Student: The target is a PIN domain-containing protein from a Deltaproteobacteria bacterium: MNRFIPQRLFGRTVFVDTSPLILHFTGRSEACAEFFSLSEQEWLKGVTSVRVLDEFLFKVMVLEAAERYGYTGRVHEKLRKDPKKVKELSDVLHDALQFVKAAKVRVEEVSPKDLDELPRIMEQYGVFGNDGITVRLMERFNMKYLFSTDSDFDRVEWIVRINPLQPSASLSD

The starting design is a 71-residue minibinder: MSSIEIIIKLLKEFAKYNSDFYDAVPAVGDKLSPEDKKLLLKLVPEAHDSGKDDIEELIEFLEKKLEKEKR

Structure prediction before any mutation:
């Protein structure tokens, strides 16, 4: 077994951000592949939110459209005008959703009450948008571990971030 | 034999050949019942939170828990 993922994550619940989902789906990270294999085998529990999943699916659609159709910019605007291509892209979203299910990553809902906390989170930590929602859900579920390439989360002292691009160097094992 | 006793026994057998904690947890967990695997995965984070980082330290941690349960 490769040892990109710290042993201290065994038995723990880890929040999964958009970046590791993209890195694994595009085949660009051995650390992400190991993480999702550990989650699939239930040596740890990967968790994300519907908001992160939505962002992941959108990015997968855009990346695939750029490759299939040769788009170099304004991909979102071009797709809005071309329903036939949108229909064709549904296959890659099916694949992306199947990956998340196969990895046994739990997808949590976001409630209006979670959104009511965003001004406090912005004031307290200086994060906003999807990052703010991630921090709120981690608070609500008492999660400490985050799998993400985004160093903005380092503003939140109680979050232990595992960076798939610097995996074992992030935590000693 | 209790769940913790079974886990300790399997960890000791694994440790004779490989002291790598990262390899031990899956190797031992695959030999356990679903309930005992769940217990192992609950106790591993507790050991790490107590500063225990290798198989021998995990075994010692579990032996202390077993002693408390027998009292």
């Amino acid at each position: 077994m490769n040892r990109f993922i710290p042993q201290r994550l065994f038995g723990r619940t880890v929040f999964v951000d958009t970046s590791p989902l993209i890195l694994h789906f595009t085949g660009r990270s051995e650390a992400c592949a190991e993480f999702f294999s550990l989650s699939e085998q239930e040596w740890l529990k990967g968790v994300t939110s519907v908001r992160v999943l939505d962002e992941f699916l959108f990015k997968v659609m855009v990346l695939e459209a750029a490759e299939r159709y040769g788009y170099t910019g304004r991909v979102h605007e071009k797709l809005r005008k071309d329903p036939k291509k949108v229909k064709e892209l549904s296959d890659v979203l099916h694949d992306a959703l199947q990956f998340v299910k196969a990895a046994k990553v739990r997808v949590e809902e976001v409630s209006p009450k979670d959104l009511d906390e965003l001004p406090r989170i912005m004031e307290q930590y200086g994060v906003f948008g999807n990052d703010g929602i991630t921090v709120r859900l981690m608070e609500r579920f008492n999660m400490k571990y985050l799998f993400s390439t985004d160093s903005d989360f380092d503003r939140v002292e109680w979050i232990v971030r595992i960076n798939p691009l610097q995996p074992s160097a992030s935590l000693s094992d | 034999m209790s769940s913790i006793e079974i886990i300790i026994k399997l960890l000791k057998e694994f440790a004779k050949y490989n002291s790598d904690f990262y390899d031990a947890v899956p190797a031992v967990g695959d030999k356990l019942s679903p309930e005992d695997k769940k217990l192992l995965l609950k106790l591993v984070p507790e050991a790490h939170d107590s500063g225990k980082d290798d198989i021998e330290e995990l075994i010692e941690f579990l032996e202390k828990k077993l002693e408390k349960e027998k009292r």

How does it sit?

Tutor: All structures and outcomes here are computed, so real binding may differ. The binder's second and third helices cover target F10 and W43, with polar contacts to target R3, Q7 and R12 nearby.

Student: Binder Y22 touches target M1, R3, Q7 and F10 and hydrogen-bonds to E34. V25 meets target F10, and D53's backbone bonds to target Q7. What does Y22D/V25M/D53S do?

Tutor: This mutant is predicted to bind worse. D22 forms a salt bridge with target R3 but loses the ring's other contacts. M25 reaches target F10 and W43, and S53 keeps the backbone bond. Losing the ring may be the cost, though the swaps aren't separated.

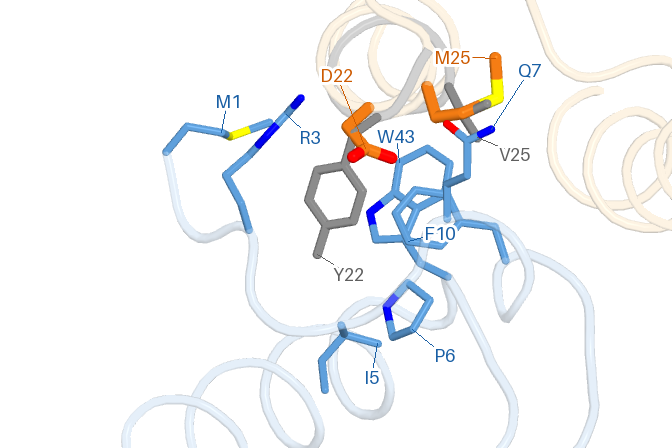
Y22D/V25M near target R3, Q7, F10 and W43, with old side chains gray, new ones orange and target residues blue. Only one of the repeated predictions is pictured each time, with dashes for its possible hydrogen bonds; some don't hold up in repeat predictions, and the text doesn't count them.

Student: Binder H48 rests against target Q7 and R8. What about H48Q?

Tutor: Predicted binding is about the same, so the parent sequence stays. Q48 hydrogen-bonds to target R12, perhaps offsetting the lost packing.

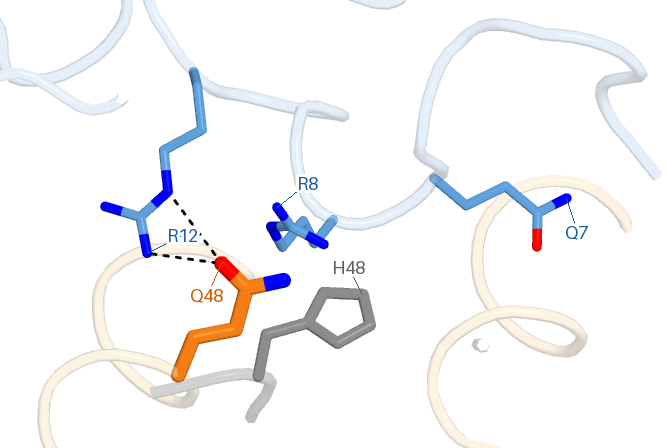
H48Q beside target Q7, R8 and R12.

Student: And G29F, where the glycine grazes target W43?

Tutor: It is predicted to bind far worse, with no reliable placement on the target. There may be no room for a bulky side chain.

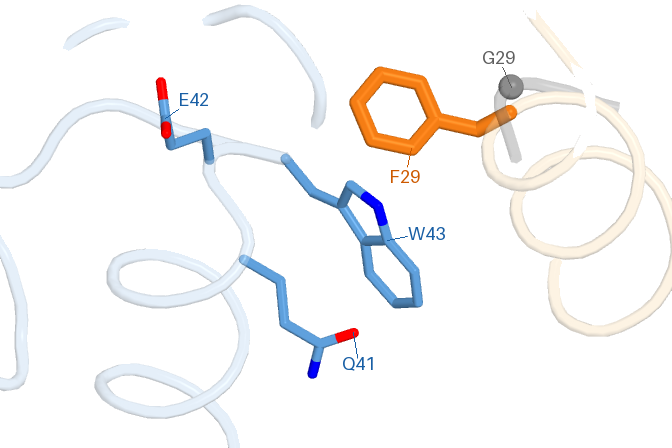
G29F near target Q41, E42 and W43.

Student: Binder P26 touches target F10 and W43, while P45 touches target G11 and R12, its backbone bonding to the latter. How does P26F/P45A fare?

Tutor: The pair is predicted to bind better and becomes the parent sequence. F26 adds target L38 to the proline's contacts, and A45 still holds target R12. Binder Y22 gains hydrogen bonds to the target backbone at I5 and Q7, and H48 gains one to target Q7. The phenyl ring plausibly fills the hydrophobic patch more fully, but either swap could contribute.

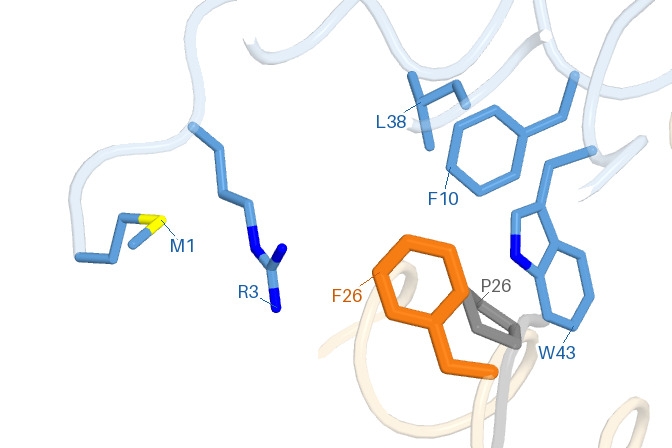
P26F among target F10, L38 and W43.

Student: What about G29M/L41N? Binder L41 leans on target W43, which G29 only brushes.

Tutor: This one is predicted to bind far worse and has no dependable docking arrangement. Crowding at position 29 would fit G29F too, though making the leucine polar may also hurt.

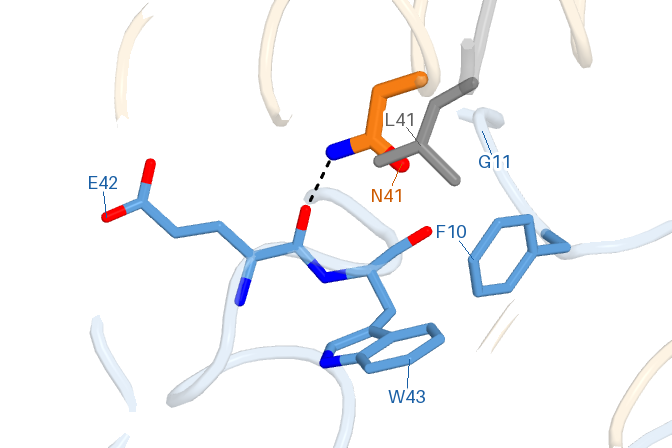
L41N near target F10, G11 and W43.

Student: In D30N/K31A/L66A, D30 skims target W43, and the other two lack steady target contacts. What happens?

Tutor: The mutant is predicted to bind better, and all three swaps carry forward. N30 settles against target W43, while neither alanine engages the target. A neutral amide may suit the indole's surroundings better than a charge, although its contribution isn't isolated.

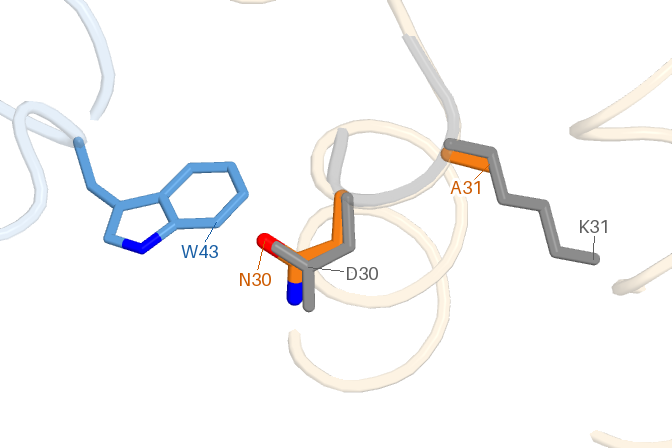
D30N/K31A with target W43.

Student: Binder D20 now hardly reaches target R3. Y22 contacts target R3, I5, Q7 and F10, and A45 holds target R12. How about D20K/Y22F/A45T?

Tutor: It is predicted to bind about as well, and isn't kept. K20 has no steady partner. F22 lies against target R3, P6, Q7 and F10, and T45 against target G11 and R12, both without the earlier hydrogen bonds. Added packing may compensate.

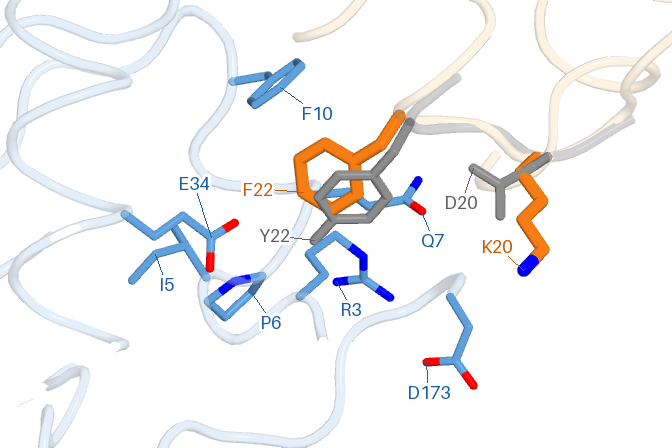
Y22F/D20K near target R3, P6, Q7 and F10.

Student: And Y22F alone, given the tyrosine's bonds to the target backbone at I5 and Q7?

Tutor: Predicted binding is essentially unchanged, and Y22 stays. F22 still covers target R3, Q7 and F10, suggesting that the ring matters more than the hydroxyl.

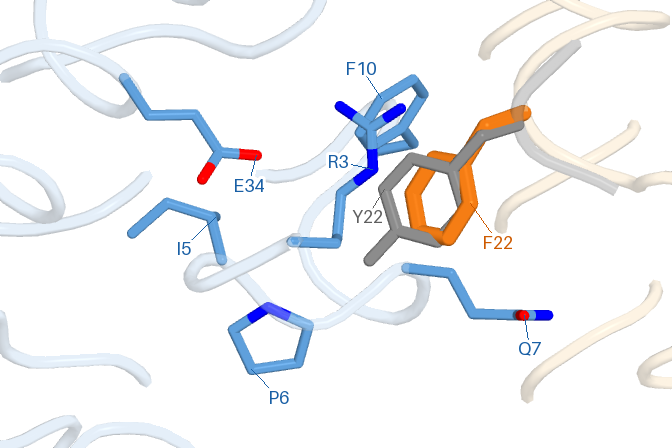
Y22F beside target R3, I5, Q7 and F10.

Student: Binder F21 touches target Q7. What does F21W do?

Tutor: With tryptophan, the design is predicted to bind better and becomes the parent sequence. W21 spans target Q7 and F10, although binder V25 loses contact with target F10 and W43. The larger ring's reach probably outweighs that loss.

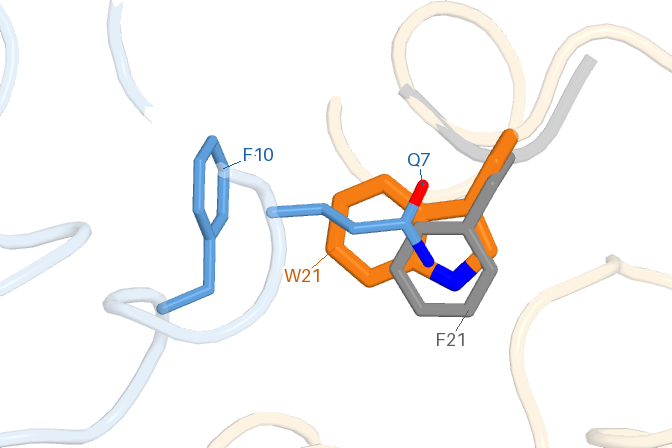
F21W with target Q7 and F10.

Student: Binder H48 now touches target Q7 and R8 and hydrogen-bonds to Q7's side chain and backbone. What does H48Q do in this parent sequence?

Tutor: Here it is predicted to bind far worse. Q48 only grazes target Q7, R8 and R12, and binder L41 slips off target F10 and G11. Histidine now has hydrogen bonds it lacked at the start, which may explain why the same swap has become costly.

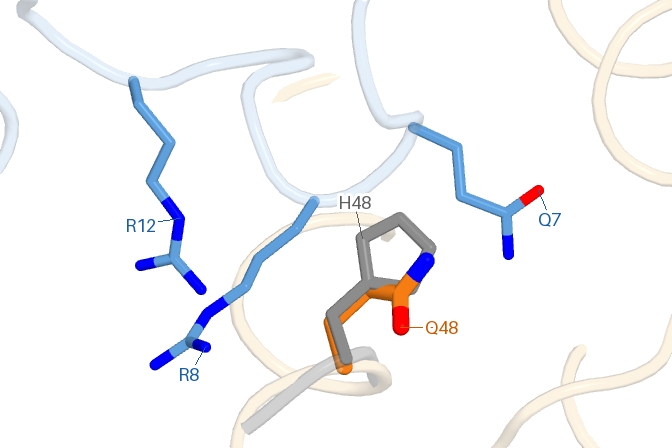
H48Q near target Q7, R8 and R12.

Student: Binder F26 covers target F10, L38 and W43. K37 lies on target W43 and bonds to target Q41's backbone. What about F26I/K37H?

Tutor: That combination is predicted to bind far worse. I26 misses target L38, and H37 keeps target W43 but loses the Q41 bond. Both replacements may be too short, though their effects can't be separated.

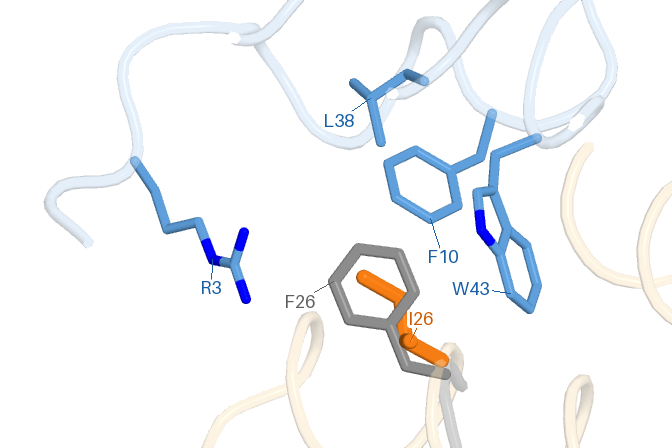
F26I among target F10, L38 and W43.

Student: Binder D23 forms a salt bridge with target R3. How does D23T fare?

Tutor: It is predicted to bind far worse. T23 makes no lasting target contact, and binder L41 loses target F10 and G11. Neutral threonine cannot replace the charge pairing, which is the likely cost.

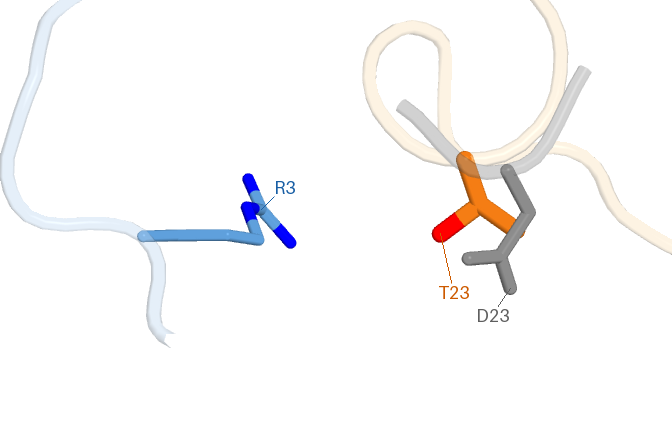
D23T beside target R3.

Student: And K37W, at the lysine contacting target Q41 and W43?

Tutor: The mutant is predicted to bind far worse, and its placement is too uncertain to read contacts. Lysine's slender chain and hydrogen-bonding tip probably suit this spot better than a rigid ring.

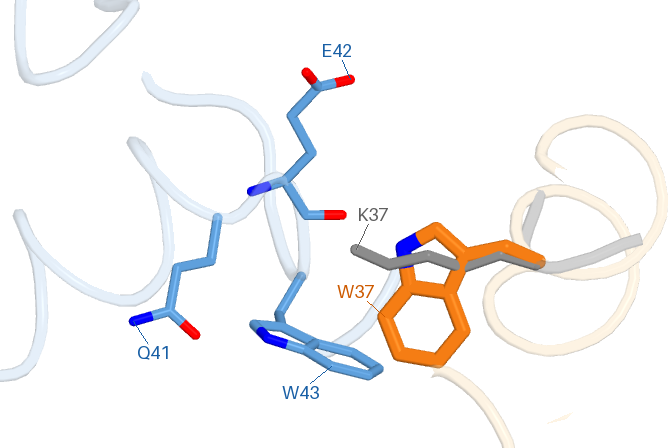
K37W laid onto the parent sequence's pose, near target Q41, E42 and W43.

Student: Take D20N/D23T/F26L. D20 brushes target R3, D23 pairs with it, and F26 spans target F10, L38 and W43.

Tutor: Together they give a design predicted to bind far worse. N20 and T23 lack steady partners, L26 misses target L38, and binder Y22 trades its bonds to the target backbone for one to target E34. D23T could suffice, so leucine's share is unclear.

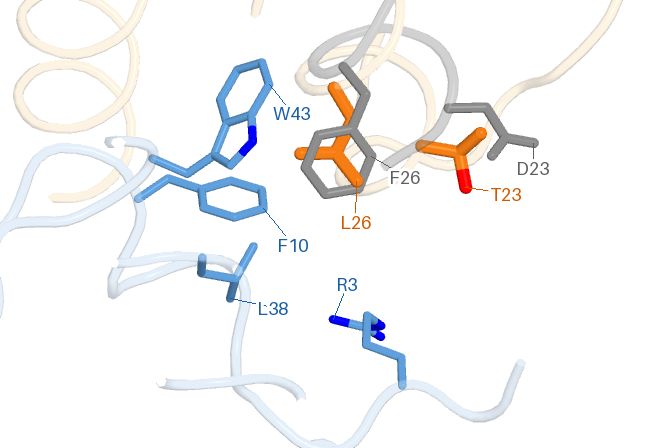
F26L/D23T near target R3, F10, L38 and W43.

Student: What about H48Q/K64E/K65E? H48 holds target Q7 and R8, while neither lysine steadily touches the target.

Tutor: This mutant is predicted to bind far worse. Q48 touches target R8 and bonds to R12 but loses Q7, and the glutamates find no partner. Losing histidine probably explains much of it, as H48Q alone suggests.

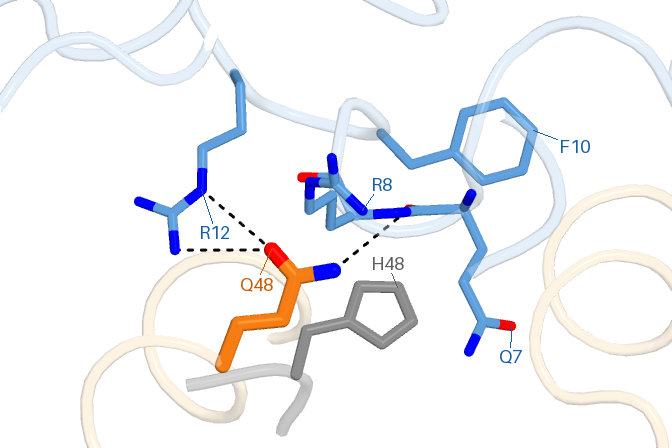
H48Q with target Q7, R8, F10 and R12.

Student: And H48Q/E69A, changing that histidine and a glutamate with no steady target contact?

Tutor: It too is predicted to bind far worse. Q48 keeps target R8 and the bond to target Q7's backbone, but loses the side-chain bond and packing there. Binder W21 and L41 also leave target F10. Glutamine seems to do only part of histidine's job.

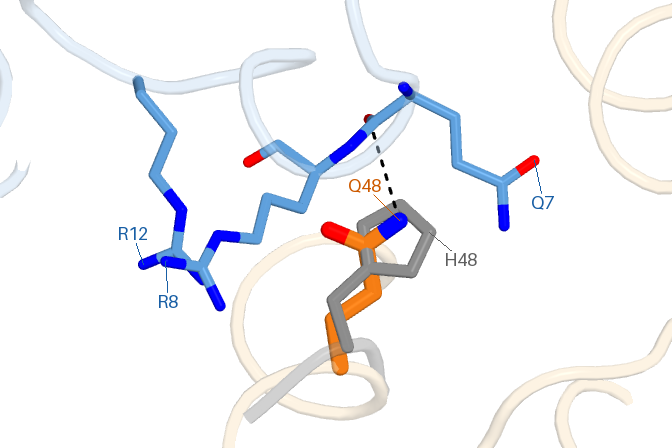
H48Q alongside target Q7, R8 and R12.

Student: Neither binder F14 nor R71 consistently touches the target. What does F14A/R71Q do?

Tutor: The pair is predicted to bind far worse. Neither new residue engages the target, and binder N30 loses target W43, which hardly explains so large a drop. F14 may support the binder's fold from the first helix, but that is conjecture.

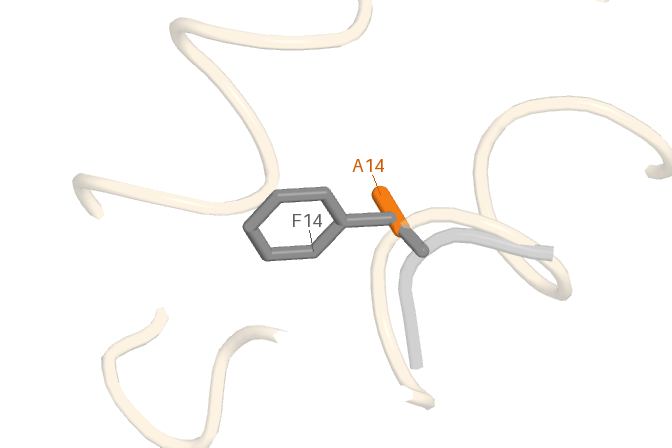
F14A, with no target residue close enough to draw.

Student: Which design comes out best?

Tutor: The one carrying F21W/P26F/D30N/K31A/P45A/L66A, which has a confidently modelled interface and is predicted to bind far better than the start: MSSIEIIIKLLKEFAKYNSDWYDAVFAVGNALSPEDKKLLLKLVAEAHDSGKDDIEELIEFLEKKAEKEKR

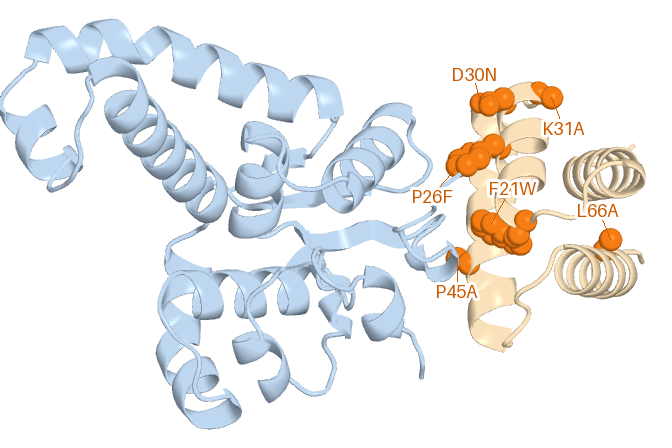
The whole final complex, with the target pale blue, the binder pale orange and side chains that differ from the start as orange spheres.

Student: So what does this target want from a binder?

Tutor: The predictions favor aromatic cover over target Q7, F10, L38 and W43: tryptophan at binder position 21, tyrosine or phenylalanine at 22, and probably phenylalanine at 26, with binder L41 and N30 alongside. Around that patch, they favor aspartate at 23 for target R3, lysine at 37 for target Q41 and W43, and histidine at 48 for target Q7. Binder A45 and D49 also hold target R12, and D53 holds target Q7 and R8, though no swap isolates their value.

They argue against bulk at binder position 29, rings at 37, removing the charge at 23, and glutamine at 48 once histidine's hydrogen bonds are in place. Even residues outside the interface, such as binder F14, deserve caution.